Target, myo-inositol-1(or 4)-monophosphatase: MRHALPPDSPAEEASEDARPLLWPVDAAPGPGLSGLWLGNLAAAEEAQALQGAGITTTLNLAMNLNPGPLALPEGGHVRRHQIGLLDGPGNAPQLLAAAVLLIDGLASCYTPPKPHYPPHQPGGLLVHCRGGRSRSVTVLALWLHLRRSARFPTLEAALAHLRQLRALPDSYPLPPMLALARQALDAGGLRP

Starting minibinder: MTKDEIIEAAIELLEEIADDNIEARFYAMRLRGYRANGGRSPEEFERLLRAARRVLDADEARR

Folding the sequences together gives this model.
């Protein structure tokens, strides 16, 4: 049986990366967020795509990316967070833990802006990196395993779900990201 | 109706019950994501519409 696989060449990946792509991860992450989304940088930079999905906040997990300010078509600005990771070895596992806790914090309670701050509305959170294949999949798999443990009793179950959702081969997320996720779980402190 | 109009109508119906129906909320998100990604797969479109219909029918029967 053949499942959808990412492109086999750098040119095909580059073509996919140029398109705004979004996948729903969780419909009710908490009262502060209307939804939790996986996606790529192109989606994080495309106001029409964000508006159409009701996304008003982004978490960029890529150290090498700096998306700029973005106004939404129906008003307000995107709220941007960053916890920059390498897509290889050398990241501290505490950065993965921080990303999971940041999602929890955003989900727990909406913080409205003060009147002189950029306008912002409650909405969904997009968790992304460049392609939405490795760094963001890893963080979201951790979150699903830890916060949706009845449905995802192992990290492997959450990864399998996200691979299917994102149409990824087993080679994604990259092995250093998987090792980092194991280190974060082994360190403890994220489980209830 | 156009494909875009069918998607929007399905989203509106699902979101009307989404506060009390997590499955409806999820499939409204699925439809919004399908539209955002360019609506490329006819097979996915048909599966999402069938799922939306099943969710809406089950909710109506429950009332």
């Amino acid at each position: 049986m053949r499942h959808a696989l990412p492109p086999d060449s750098p040119a095909e990946e580059a073509s996919e990366d140029a398109r705004p792509l979004l996948w729903p991860v969780d419909a009710a992450p908490g009262p502060g967020l209307s939804g939790l989304w996986l996606g790529n940088l192109a989606a994080a930079e495309e106001a029409q795509a964000l508006q159409g999905a009701g996304i008003t906040t982004t978490l960029n997990l890529a150290m090498n990316l700096n998306p700029g300010p973005l106004a939404l078509p129906e008003g307000g600005h995107v709220r941007r967070h960053q916890i920059g990771l390498l897509d290889g070895p050398g990241n501290a596992p505490q950065l993965l833990a921080a990303a999971v806790l940041l999602i929890d914090g955003l989900a727990s309670c909406y913080t409205p802006p003060k009147p002189h701050y950029p306008p912002h509305q409650p909405g969904g959170l997009l968790v992304h990196c460049r392609g939405g294949r490795s760094r963001s999949v890893t963080v979201l798999a951790l979150w699903l395993h830890l916060r949706r443990s009845a449905r995802f009793p192992t990290l492997e179950a959450a990864l399998a779900h996200l691979r299917q959702l994102r149409a990824l081969p087993d080679s994604y997320p990259l092995p250093p990201m998987l090792a980092l996720a194991r280190q974060a779980l082994d360190a403890g402190g994220l489980r209830p | 109706m156009t494909k875009d109009e069918i998607i929007e109508a399905a989203i509106e119906l699902l979101e009307e019950i989404a506060d009390d129906n997590i499955e409806a909320r999820f499939y409204a998100m699925r439809l919004r994501g399908y539209r955002a990604n360019g609506g490329r797969s006819p097979e996915e479109f048909e599966r999402l519409l069938r799922a939306a219909r099943r969710v809406l029918d089950a909710d109506e029967a429950r009332r």

All structures here are generated by a model, and all binding effects are predicted from them rather than measured.

## Design 1: G33P

Should G33P, in the binder's second helix, bind the target worse than the starting design, our first incumbent?

Result: Yes, it is predicted to bind far worse. Binder G33 only grazes target L22 and W37, and with proline there the binder has no reliable placement. Proline lacks the amide hydrogen a helix needs and adds bulk, so distortion or crowding could be responsible.

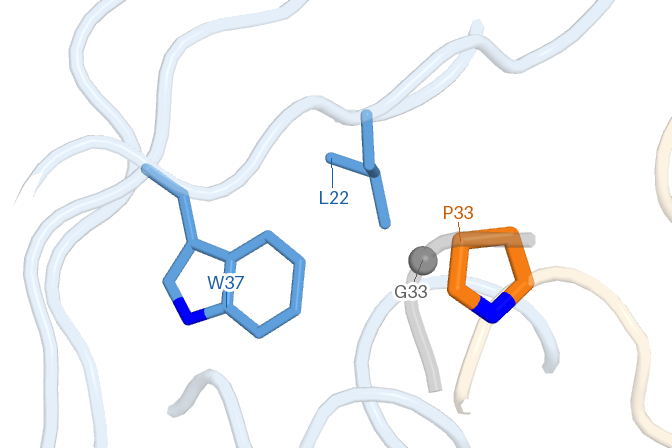
G33P laid onto the incumbent's pose, with the old residue in gray, the new one in orange, and target L22 and W37 in blue. Here and below, any dashes link polar atoms that lie close in one sampled model; a bond that most other predictions lack is treated as absent in the text.

## Design 2: I22L

Is I22L, earlier in the same helix, a help, a hindrance, or neither for binding?

Result: Neither, as predicted binding is about the same. Binder I22 rests against target A27 and A28, whereas leucine keeps only A27, and binder R40 stops packing against target R19. These lost contacts appear to matter little. The incumbent keeps I22.

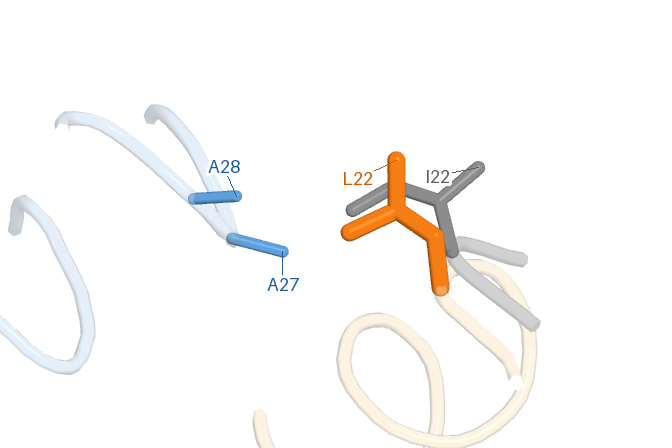
I22L beside target A27 and A28.

## Design 3: A36N

What is the expected effect of A36N, late in the second helix?

Result: It is expected to enhance binding, and this design becomes the incumbent. Binder A36 makes only glancing contact with target P20 and L22. Asparagine forms a hydrogen bond to the backbone of P20, and the backbone of neighboring binder N37 gains one to target R19. A short amide side chain probably suits this spot because the target loop offers backbone groups that alanine's methyl cannot engage.

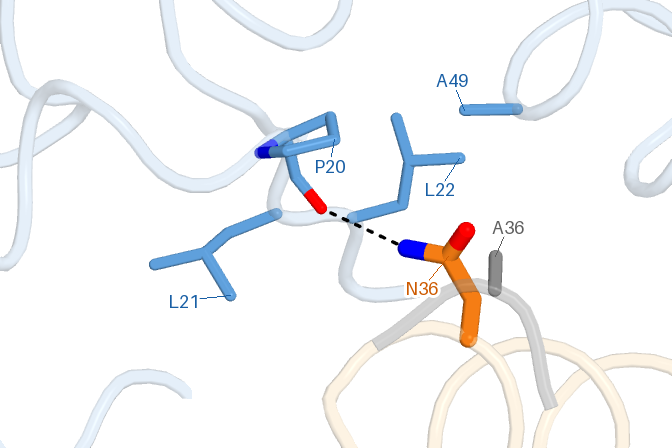
A36N with target P20, L21, L22 and A49.

## Design 4: M29L

Is it true that M29L, midway along the helix, would leave binding unaffected?

Result: No, predicted binding drops sharply. Binder M29 nestles among target P24, D26, A27, G35 and W37. With leucine the binder adopts another pose, in which this residue just brushes target L174 and P175. Both side chains are hydrophobic, which suggests that the site depends on methionine's slender, flexible shape as well. M29 stays.

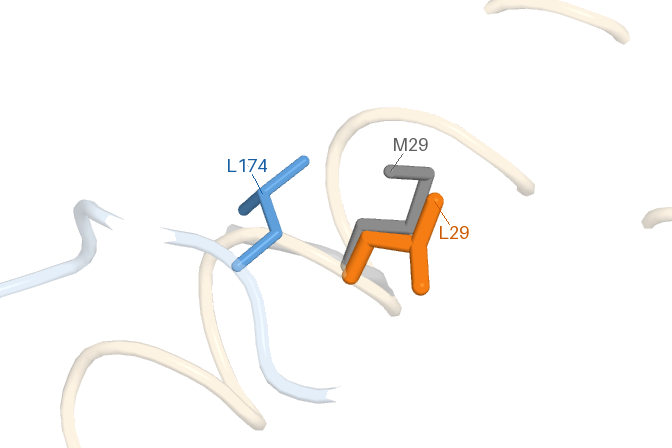
M29L near target L174, with the old binder laid onto the new pose.

## Design 5: N37Q

Should the N37Q variant bind worse than the incumbent?

Result: Yes, far worse by prediction. Near the end of the helix, binder N37 lies against target L21 and hydrogen-bonds to the backbone of target L22, while its own backbone bonds to target R19. The variant yields no dependable complex. Glutamine retains the amide but adds a methylene, so the bond to L22 probably requires asparagine's exact reach.

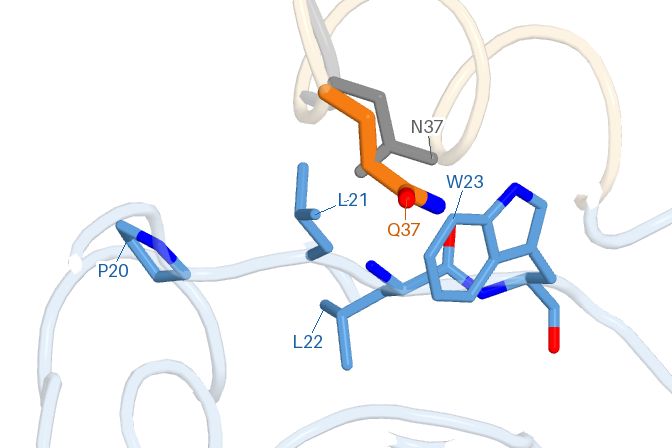
N37Q laid onto the incumbent's pose, with target P20, L21, L22 and W23.

## Design 6: I22P

What is the verdict on I22P: a help, a hindrance, or neither?

Result: A large predicted hindrance. Binder I22 contacts target A27 and A28, but the proline variant cannot be placed with confidence. Since leucine gives up the A28 contact at no evident cost, the likelier trouble is proline's effect on the helical backbone.

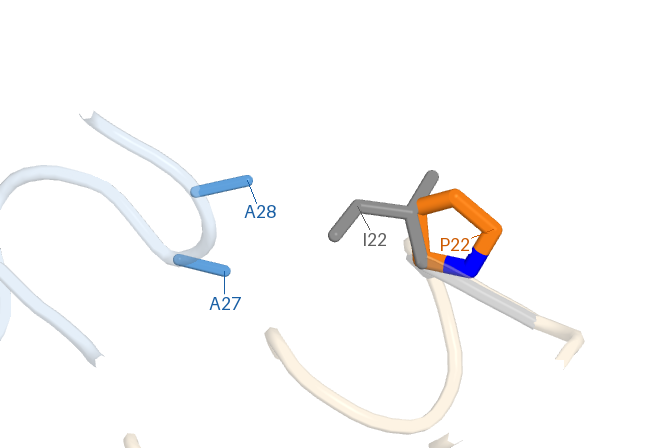
I22P superimposed on the incumbent's pose, beside target A27 and A28.

## Design 7: R25I

In short, how is R25I expected to affect binding?

Result: It is expected to diminish binding greatly. From the second helix, binder R25 leans on target A27 and hydrogen-bonds to its backbone. Isoleucine makes no lasting contact with the target, and the binder sits differently. A short, branched hydrocarbon has neither arginine's reach nor its hydrogen-bond donors, so the mutation plausibly removes an anchor on this target loop.

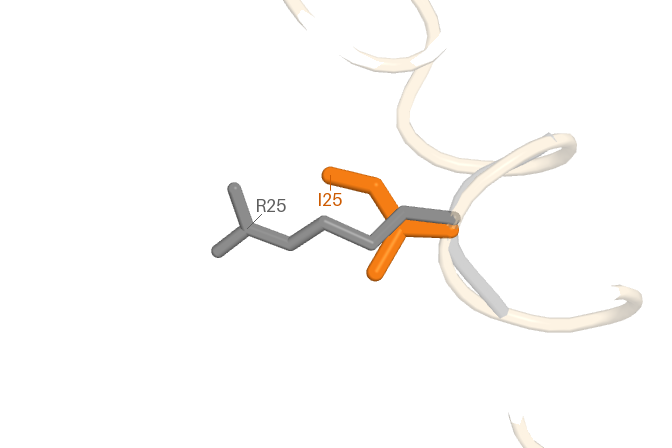
R25I with the old binder laid onto the new pose and no target residue near enough to draw.

## Design 8: N37W

Would N37W leave binding to the target unchanged?

Result: No, computed binding falls steeply. Binder N37 engages target R19, L21 and L22, whereas the tryptophan variant finds no convincing position. An indole ring might seem a good partner for L21, but it is probably too large and cannot reproduce the amide's hydrogen-bond geometry.

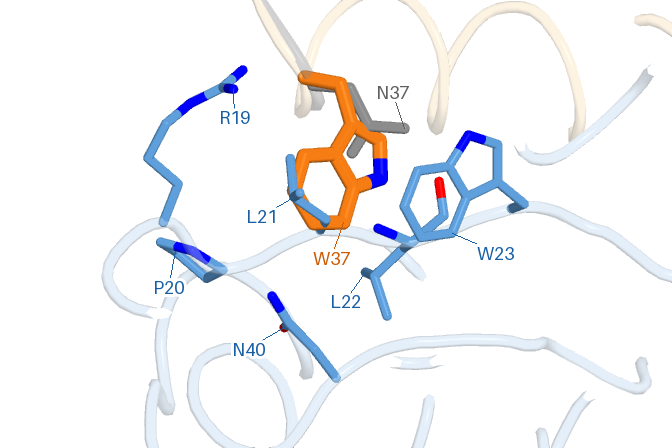
N37W laid onto the incumbent's pose, with target R19 through W23 and N40.

## Design 9: N36F

Should we expect N36F to bind worse than the incumbent?

Result: Yes, predicted binding is much worse. Binder N36 hydrogen-bonds to the backbone of target P20, which a phenyl ring cannot do, and no trustworthy pose emerges. The original alanine also lacks that bond yet still docks, so the ring's bulk probably adds to the damage.

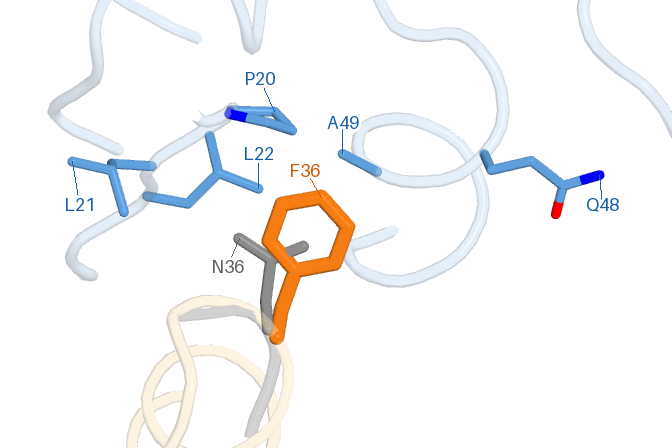
N36F set on the incumbent's pose, with target P20, L21, L22, Q48 and A49.

## Design 10: N37I

Does N37I help binding, hinder it, or do neither?

Result: It is predicted to hinder binding severely. The contacts of binder N37 with target R19, L21 and L22 give way to an uncertain placement. Isoleucine is much nearer asparagine's size than tryptophan is, but its side chain cannot bond to the L22 backbone. Modest size alone therefore seems insufficient.

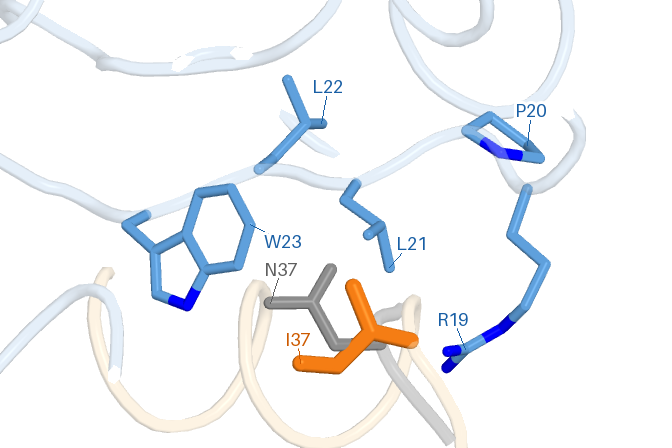
N37I overlaid on the incumbent's pose, alongside target R19 through W23.

## Design 11: N37Y

What effect should N37Y have on binding?

Result: It is expected to weaken binding greatly. The model cannot settle on a complex once tyrosine replaces binder N37. Tyrosine can form hydrogen bonds, but its hydroxyl sits at the far end of a rigid ring, probably too far out to replace asparagine's bond to the target L22 backbone.

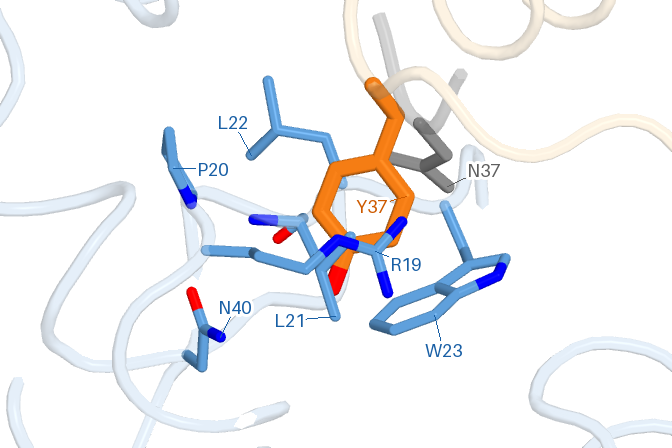
N37Y laid onto the incumbent's pose, near target R19 through W23 and N40.

## Design 12: R30K

Is it true that R30K, in the middle of the helix, makes no difference to binding?

Result: No, predicted binding rises, and the new incumbent carries A36N+R30K. Binder R30 sits against target P24, and lysine does the same. Both offer a positive charge on a long aliphatic stem that can lie along a proline ring. The contacts do not explain the gain.

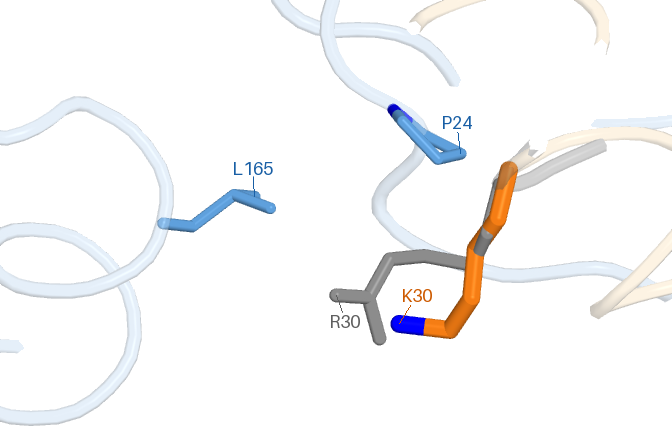
R30K with target P24 and L165.

## Design 13: N36H

Should adding N36H make this incumbent bind worse?

Result: Yes, far worse in the prediction. In the incumbent, binder N36 both bonds to the target P20 backbone and rests against target L22. With histidine, no pose is credible. Although histidine can donate a hydrogen bond, its ring may be too broad to fit where the amide does.

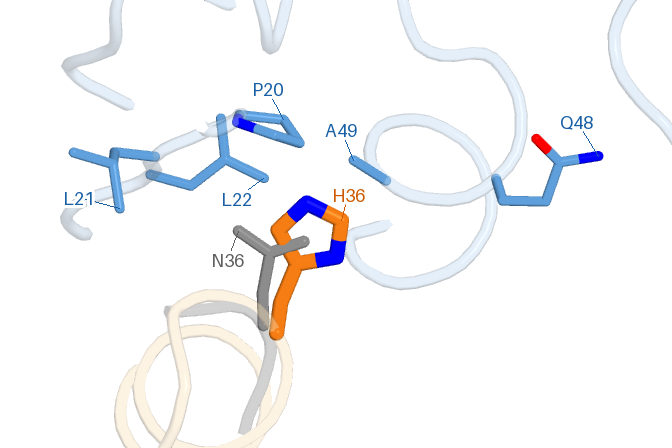
N36H superimposed on the incumbent's pose, with target P20, L21, L22, Q48 and A49.

## Design 14: M29R

How should M29R be judged: a help, a hindrance, or neither?

Result: A major hindrance to modelled binding. Binder M29 occupies the patch formed by target P24, D26, A27, G35 and W37. Arginine instead makes a salt bridge with target D87 in a different pose. The original patch is largely nonpolar and probably accommodates a charged group poorly, and a new salt bridge elsewhere need not compensate.

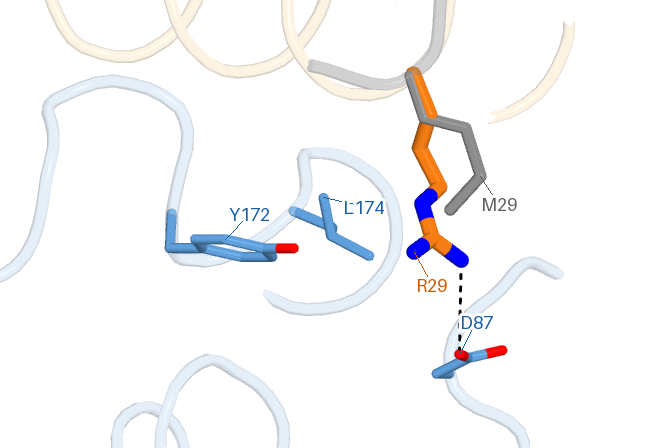
M29R with target D87, Y172 and L174, the old binder laid onto the new pose.

## Design 15: G33R

What is G33R expected to do to binding?

Result: It is expected to reduce binding sharply. Binder G33 lightly touches target L22 and W37, and the arginine variant has no well-defined binding mode. Sparse contact at a glycine need not mean spare room: the helix may pass so close to the target that a long side chain cannot fit.

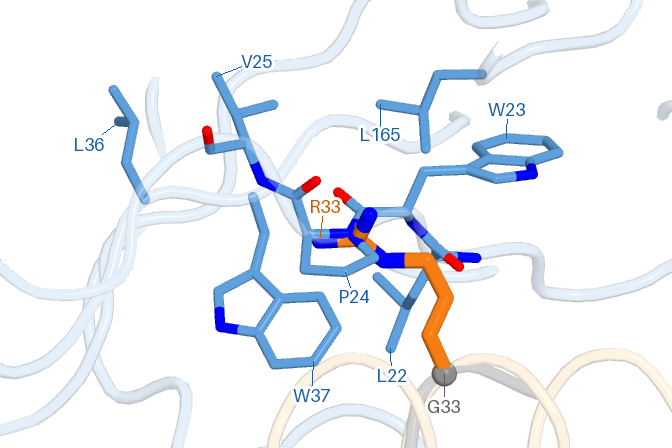
G33R laid onto the incumbent's pose, among target L22 through V25, L36, W37 and L165.

## Design 16: N36R

Would binding be unaffected by N36R?

Result: No, a large drop is predicted. Binder N36 engages target P20 and L22, but with arginine the binder's position becomes uncertain. Arginine has hydrogen-bond donors, though probably on too long a chain. Together with phenylalanine and histidine, it points to a size limit here.

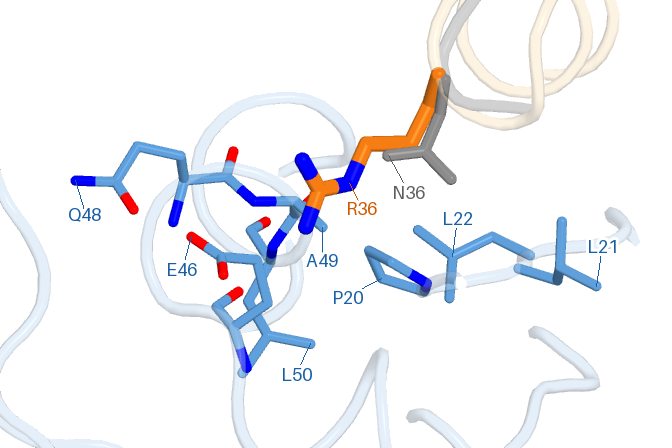
N36R set on the incumbent's pose, with target residues including P20, L22, E46 and A49.

## Design 17: F26W

Should F26W, in the second helix, bind worse than the incumbent?

Result: No, it is predicted to bind better, and F26W is carried forward. In the incumbent, binder F26 covers target P24, V25, D26 and A27, and tryptophan keeps all but P24. Nearby, binder R25 gains contact with target A28 and a hydrogen bond to the target S34 backbone, while binder M29 reaches target L36. Binder I22 lets go of target A27 and A28. The benefit may come from the larger ring seating its neighbors more favorably.

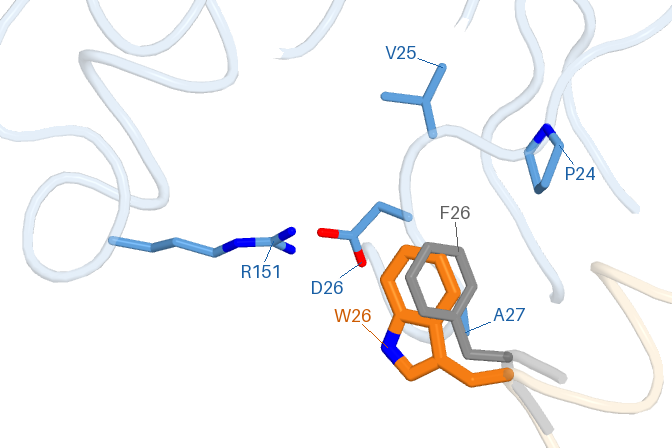
F26W with target P24, V25, D26, A27 and R151.

## Design 18: G33D

Is G33D a help, a hindrance, or neither?

Result: It is a large predicted hindrance, so G33 stays. Glycine skims target L22 and W37, whereas aspartate leaves the binder without a reliable pose. A charge beside these hydrophobic residues is probably costly, but the similar outcomes for proline and arginine suggest lack of space as the shared cause.

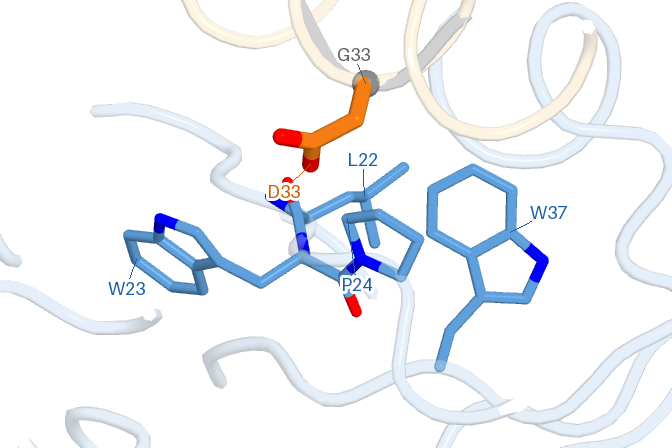
G33D overlaid on the incumbent's pose, with target L22, W23, P24 and W37.

## What the predictions favor

The best design is F26W+R30K+A36N, which has a confidently modelled interface and is predicted to bind far better than the start.

Its sequence: MTKDEIIEAAIELLEEIADDNIEARWYAMKLRGYRNNGGRSPEEFERLLRAARRVLDADEARR

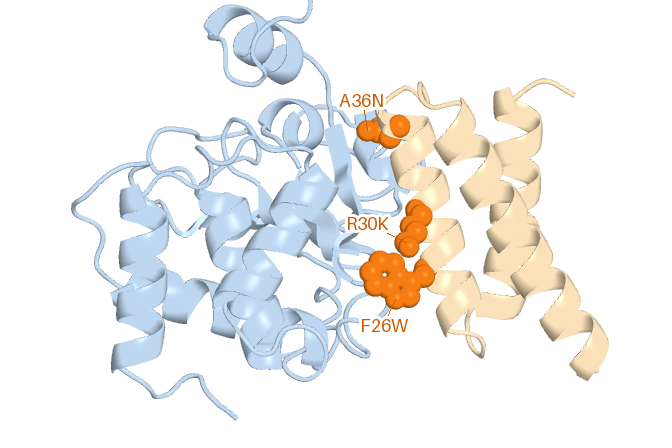
The final complex, with the target in pale blue, the binder in pale orange and the side chains changed by F26W+R30K+A36N as orange spheres.

The predictions favor a helix that combines nonpolar packing with hydrogen bonds to the target's backbone. At its center, binder position 29 prefers flexible, uncharged methionine against target P24, D26, A27 and G35 through W37. Binder position 26 prefers tryptophan to phenylalanine over target V25 through A27. Glycine is favored at binder position 33, and lysine over arginine at 30, though the reason for the latter is unclear.

Polar anchors flank this center. Binder R25 bonds to the backbone of target A27 and S34, and the short amides of binder N36 and N37 bond to the backbone of target P20 and L22, respectively. Binder R32 and R35 also bond to the backbone of target G52, although no mutation tests their importance.

Binder position 22 tolerates leucine, but the predictions argue against proline there. They also disfavor isoleucine at 25, leucine or arginine at 29, added bulk at 33, large side chains at 36, and every replacement tried at 37, even glutamine.